Nanobody variants against a Frigoribacterium polyketide cyclase

Target, polyketide cyclase from Frigoribacterium: MRPVAHSASRSMPHPPEVVRRVLVEASTVADWNPALSSVTAPPGPAVVGRAYPIRIRDLVGGRITYLEVGPTLVVHRLVAPGVDEQGEWRLEEARGGTVVTHRLEHRGIVLRVMHRAFEPVPAWRLERLAGVLSTMGRTSG

Starting nanobody, numbered sequentially rather than by an antibody scheme: QLQLVESGGGLVQAGGSMRLSCAASRNVGTRLVGWHRQAPGKQRELVAKIYGSITDYADSVKGRFTISRDNTKNTVYLQMNSLKVEDTAVYYCAAIDYRKREEYWGQGTQVTVSS

All structures and binding outcomes here are computed predictions, not measurements.

1. Ala58Leu enlarges a CDR2 residue of the binder that only grazes target Thr139. After this substitution, the binder is predicted to bind about as before, and the starting design remains the reference. Leu58 just brushes target Ser140, so the added bulk probably finds little to bury itself against along this loop.

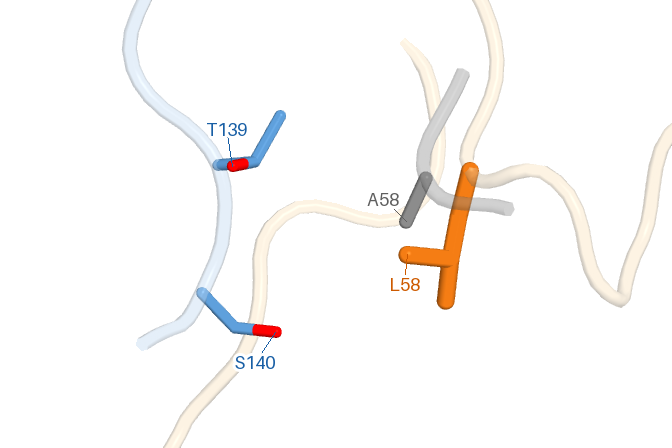
Ala58Leu near target Thr139 and Ser140, with the old side chain gray, the new one orange and target residues blue. Throughout, dashed lines are the polar contacts of just the one model drawn; the description keeps to bonds found in a majority of the models.

2. Thr55Ile+Ile96Val changes two marginal contacts: Thr55 in CDR2 lightly touches target Arg21, and Ile96 in CDR3 just reaches target Thr135. The pair improves predicted affinity and becomes the reference. Ile55 makes no lasting contact and Val96 still only skims Thr135, but binder Asp56 gains a salt bridge to Arg21. The benefit may therefore be indirect, and it cannot be assigned to either substitution alone.

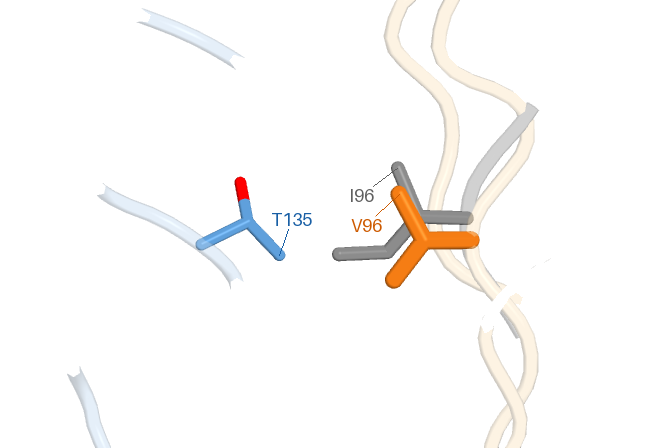
Ile96Val beside target Thr135.

3. Arg99Lys replaces a CDR3 arginine that hydrogen-bonds to the backbone of target Ala30 and Leu36. The substitution is expected to leave the complex about as stable, and it is not kept. Lys99 has only glancing contact with target Ala30, Asp31 and Ser37, which suggests that the arginine's hydrogen bonds add little net stability.

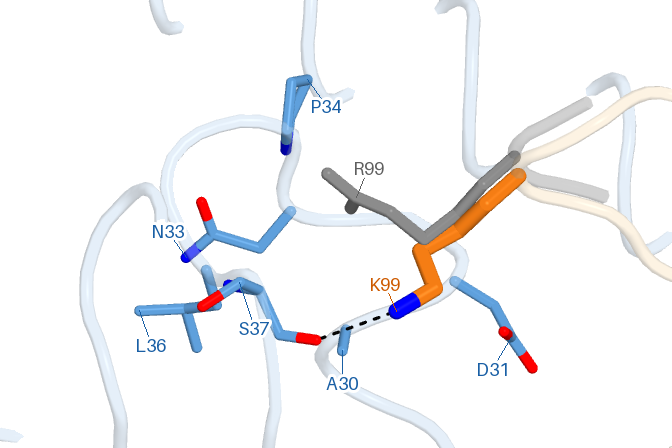
Arg99Lys with target Ala30, Asp31, Leu36 and Ser37.

4. Thr30Val+Arg99Lys pairs the same lysine with a CDR1 substitution. Binder Thr30 rests against target Ser27 and hydrogen-bonds to its backbone, while Arg99 bonds to the target backbone at Ala30 and Leu36. After both changes, modelled binding is much as before, and the reference stands. Val30, lacking the hydroxyl, has no persistent contact, Lys99 grazes target Ser37, and binder Leu32 now packs against target Met136. Either the lost bonds matter little or the new packing offsets them.

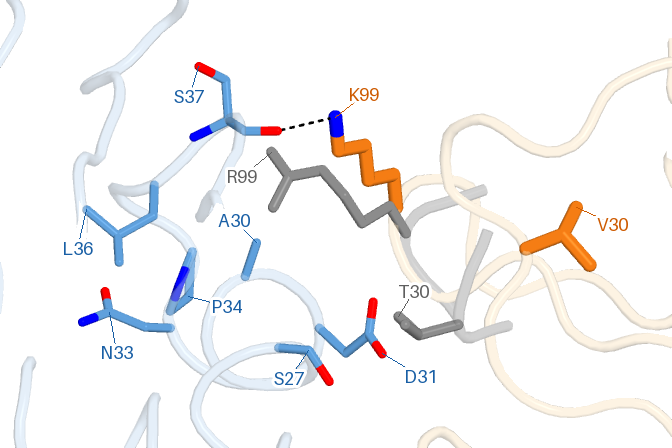
Thr30Val+Arg99Lys with target Ser27, Ala30, Leu36 and Ser37.

5. Thr30Ser+Gly52Arg trims the threonine that contacts target Ser27 and adds a long, charged side chain in CDR2, where Gly52 lies just within reach of target Glu25, Ser27 and Pro43. Predicted affinity falls sharply, and the candidate is dropped. No reliable bound arrangement emerges, so there are no new contacts to interpret. Arginine may not fit where glycine sits, but the two substitutions are not tested separately.

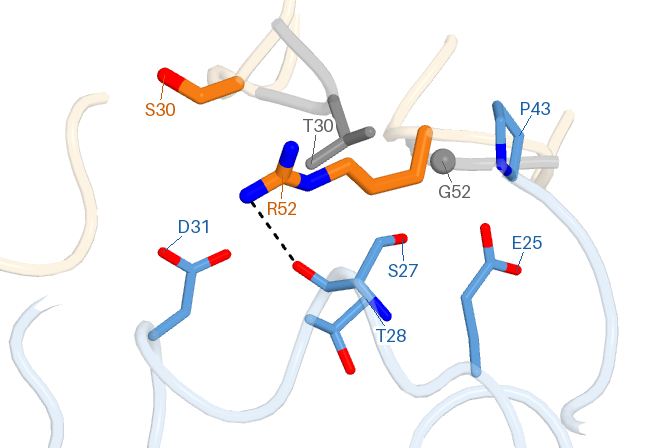
Thr30Ser+Gly52Arg with target Glu25, Ser27, Thr28 and Pro43.

6. Arg99Trp puts a large aromatic ring in place of the arginine bonded to the backbone of target Ala30 and Leu36. This is expected to weaken the complex greatly, so the reference is unchanged. Trp99 lies against target Pro34, and binder Tyr98 trades its packing on target Thr135 for Gly131. Since lysine gives up the same hydrogen bonds without penalty, the likelier cause is a rigid, bulky ring disturbing the neighboring Tyr98.

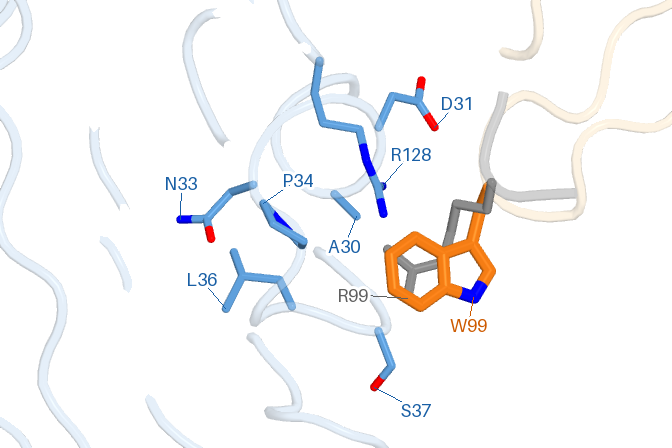
Arg99Trp with target Ala30, Pro34, Leu36 and Arg128.

7. Leu32Phe+Arg99Lys enlarges the CDR1 leucine that rests on target Thr135 and again replaces the arginine bonded to target Ala30 and Leu36. After these substitutions, the binder is predicted to bind more tightly, and both enter the reference. Phe32 covers target Thr135 and Met136, Lys99 here keeps the backbone hydrogen bonds, and binder Tyr98 gains a hydrogen bond to Thr135. Only Phe32 distinguishes this design from candidate 3, so the gain probably comes from its broader nonpolar contact with the target helix.

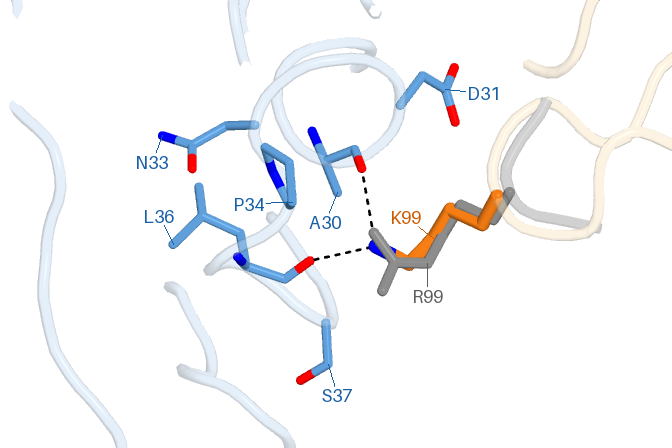
Arg99Lys among target Ala30, Asn33, Pro34 and Leu36.

8. Phe32Leu+Asp97Asn removes the ring lying across target Thr135 and Met136 and neutralizes a CDR3 aspartate that has no stable target contact. The pair weakens predicted affinity and is set aside. Leu32 packs only against Thr135, Asn97 remains out of contact, and binder Tyr98 loses its hydrogen bond to Thr135. This fits a preference for phenylalanine at position 32, although Asn97 may also contribute.

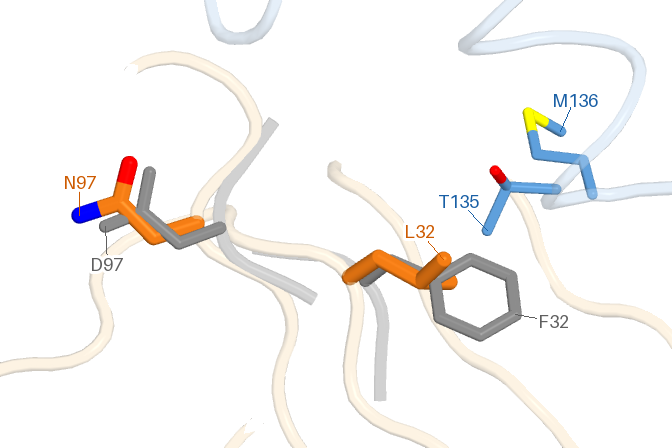
Phe32Leu+Asp97Asn with target Thr135 and Met136.

9. Tyr51Leu replaces a CDR2 tyrosine that packs against target Thr28, Val132 and Met136 and hydrogen-bonds to target Asp31. It is expected to weaken the complex severely, and Tyr51 stays. Leu51 retains Thr28 and Met136 but loses Val132 and the bond to Asp31, and the salt bridge from binder Asp56 to target Arg21 disappears. Tyrosine seems suited to spanning the two helical segments here, with a ring for the nonpolar surface and a hydroxyl for the carboxylate.

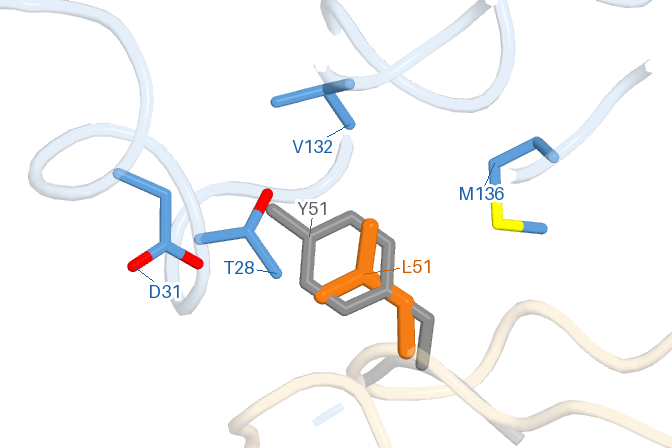
Tyr51Leu with target Thr28, Asp31, Val132 and Met136.

10. Tyr98Pro changes the CDR3 residue that sits against target Asp31, Val132 and Thr135 and hydrogen-bonds to that threonine. After the substitution, the binder is predicted to bind more loosely, and the reference holds. Pro98 contacts only Asp31, and the binder shifts on the target, ending the close approach of its Arg101 to the similarly charged target Arg128. Lost aromatic packing, perhaps together with proline's constraint on the loop, appears to outweigh any relief from repulsion.

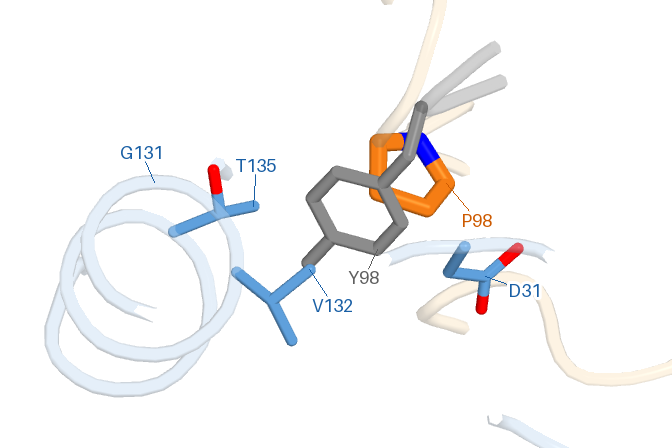
Tyr98Pro with target Asp31, Gly131, Val132 and Thr135.

11. Val33Asn+Arg101Asn alters a CDR1 valine with no regular target contact and the CDR3 arginine near target Arg128. Modelled affinity declines, and neither substitution is kept. Neither asparagine engages the target, and the binder settles in a different position. Its Arg31 gains a salt bridge to target Asp31, while its Asp56 and Tyr98 lose their bonds to target Arg21 and Thr135. A polar residue at position 33 may unsettle the nanobody's own packing, but losing Arg101 could also matter.

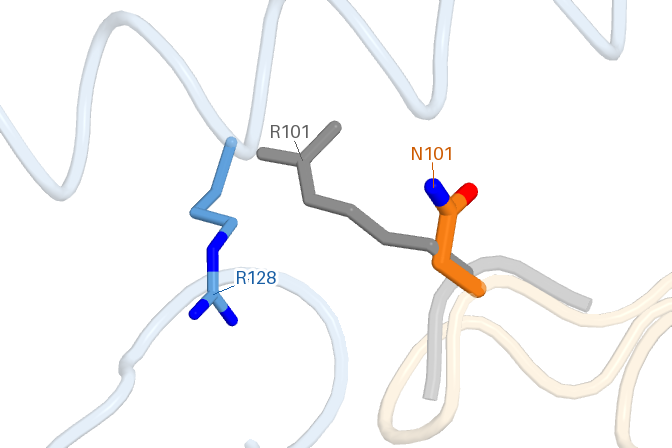
Arg101Asn beside target Arg128.

12. Tyr51His+Lys99Tyr replaces the tyrosine that contacts target Thr28, Asp31, Val132 and Met136, along with the lysine bonded to the backbone of target Ala30 and Leu36. The pair is expected to weaken the complex and is not carried forward. His51 packs against Thr28 and Asp31 and still hydrogen-bonds to the latter, but no longer reaches Val132 or Met136. Tyr99 leans on target Leu36 and Ser37 without the backbone bonds. A smaller ring at 51 and an aromatic at 99 are both plausible causes.

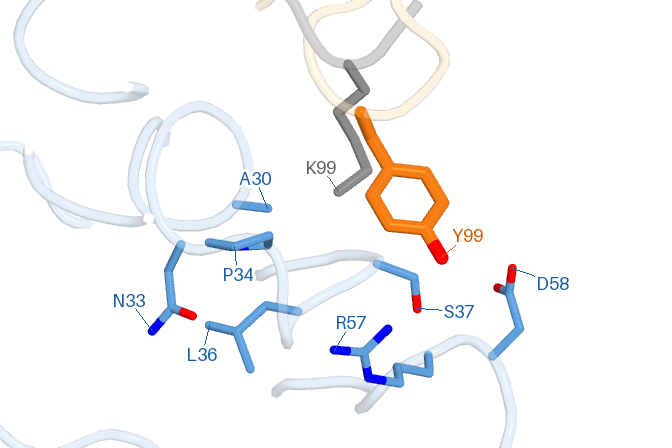
Lys99Tyr with target Ala30, Pro34, Leu36 and Ser37.

13. Tyr57Val shrinks a CDR2 residue in slight contact with target Thr139. After this change, the binder is predicted to bind about as well as before, and the reference keeps Tyr57. Val57 has no consistent target contact, as suits a peripheral position. The salt bridge between binder Asp56 and target Arg21 is also lost, which suggests that it is not essential.

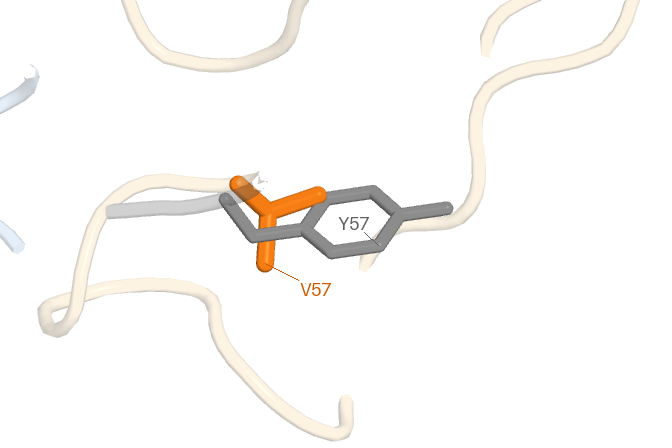
Tyr57Val, with no target residue close enough to be drawn.

14. Lys49Met+Tyr51Met changes two CDR2 residues. Lys49 lies along target Met136 and hydrogen-bonds to its backbone, while Tyr51 contacts target Thr28, Asp31, Val132 and Met136. The pair weakens predicted affinity by a wide margin and is rejected. Met49 still packs against Met136, and Met51 against target Val22 and Val132, but neither keeps its predecessor's hydrogen bond. Binder Lys99 gains a bond to the backbone of target Asn33, and binder Asp56 loses its salt bridge. Nonpolar packing alone appears insufficient here, though removing Tyr51 could account for the result without any cost at position 49.

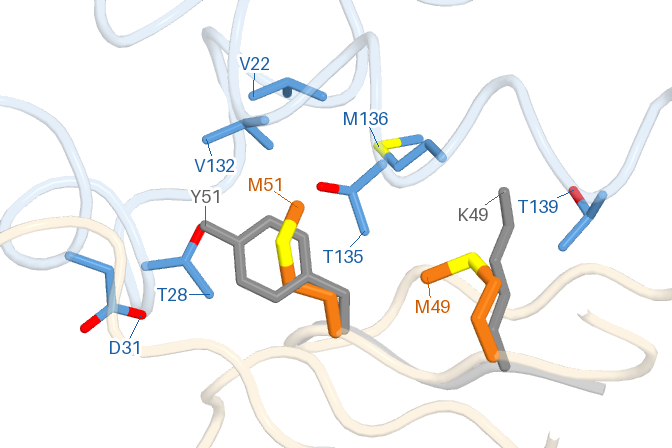
Lys49Met+Tyr51Met with target Val22, Thr28, Asp31, Val132 and Met136.

15. Tyr98Phe removes only the hydroxyl from the residue that packs against target Asp31, Val132 and Thr135 and hydrogen-bonds to Thr135. It is expected to strengthen the complex, and this candidate becomes the reference. Phe98 keeps the same packing partners without the hydrogen bond, and binder Glu103 gains a salt bridge to target Arg138. The ring seems to be what counts: the hydroxyl's bond may not repay the cost of taking it out of water, and the new charge pair may also help.

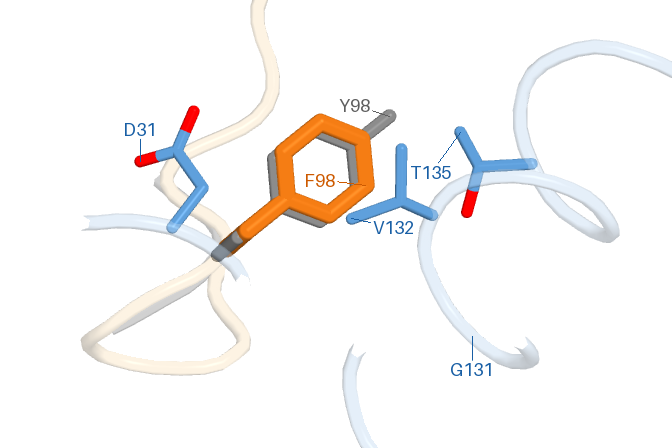
Tyr98Phe with target Asp31, Gly131, Val132 and Thr135.

16. Gly52Tyr+Arg101Pro replaces the glycine that skims target Glu25, Ser27 and Pro43, and an arginine that in this reference forms a salt bridge with target Glu127 and rests against target Arg128 despite their like charges. After the two substitutions, the binder is predicted to bind far more loosely, and neither is kept. Tyr52 presses against target Ser27 and Thr28, binder Thr30 loses its packing on Ser27, and Pro101 has no sustained contact. Crowding at 52, the lost salt bridge and a stiffer CDR3 could each contribute.

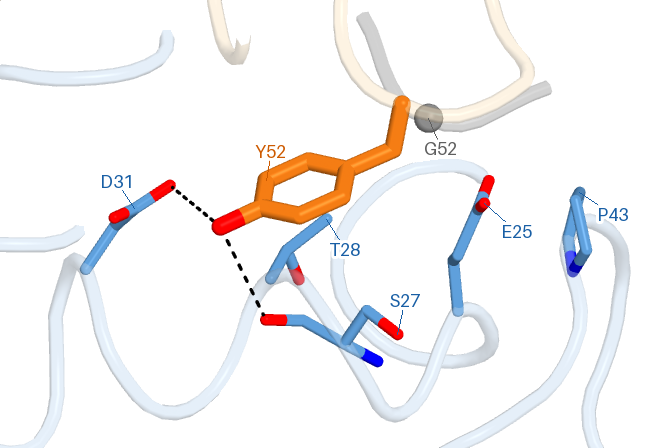
Gly52Tyr with target Glu25, Ser27, Thr28 and Pro43.

The best design overall is candidate 15, which carries Leu32Phe+Thr55Ile+Ile96Val+Tyr98Phe+Arg99Lys. It is predicted to bind far better than the starting nanobody, and its interface is modelled with confidence.

Final sequence: QLQLVESGGGLVQAGGSMRLSCAASRNVGTRFVGWHRQAPGKQRELVAKIYGSIIDYADSVKGRFTISRDNTKNTVYLQMNSLKVEDTAVYYCAAVDFKKREEYWGQGTQVTVSS

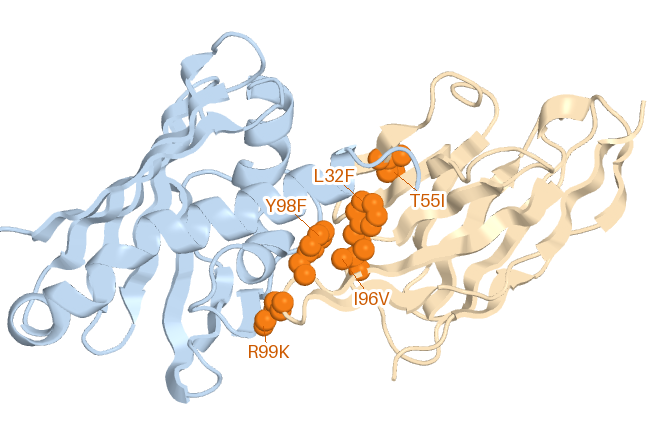
The whole final complex, with the target pale blue, the binder pale orange and side chains that differ from the start as orange spheres.

The predictions favor a binder that covers the target's helical patch of Val132, Thr135 and Met136 with aromatic rings. Binder position 32 does better with phenylalanine than leucine. Position 98 does best with phenylalanine, followed by tyrosine and then proline. Position 51 favors tyrosine, the only residue tried there that both packs against this patch and hydrogen-bonds to target Asp31.

Around that core, binder Lys49 bonds to the backbone of target Met136, binder Ser53 bonds to target Glu25 and Gly44, and binder Ile54 packs against target Arg21, Val22 and Met136. None is varied alone, so the case for keeping them rests mainly on the modelled structure. Binder Asp56, Arg101 and Glu103 pair with target Arg21, Glu127 and Arg138, respectively, although the first pairing can be lost at no predicted cost. Position 99 suits a flexible, positively charged side chain, either lysine or arginine, while positions 57 and 58 tolerate the substitutions tried, as position 30 does valine.

The predictions argue against giving up the ring at binder position 51 or 98 and against tryptophan at 99. With less certainty, because each comes with a second substitution, they also disfavor large side chains in place of Gly52, tyrosine at 99, asparagine at 33, and asparagine or proline in place of Arg101.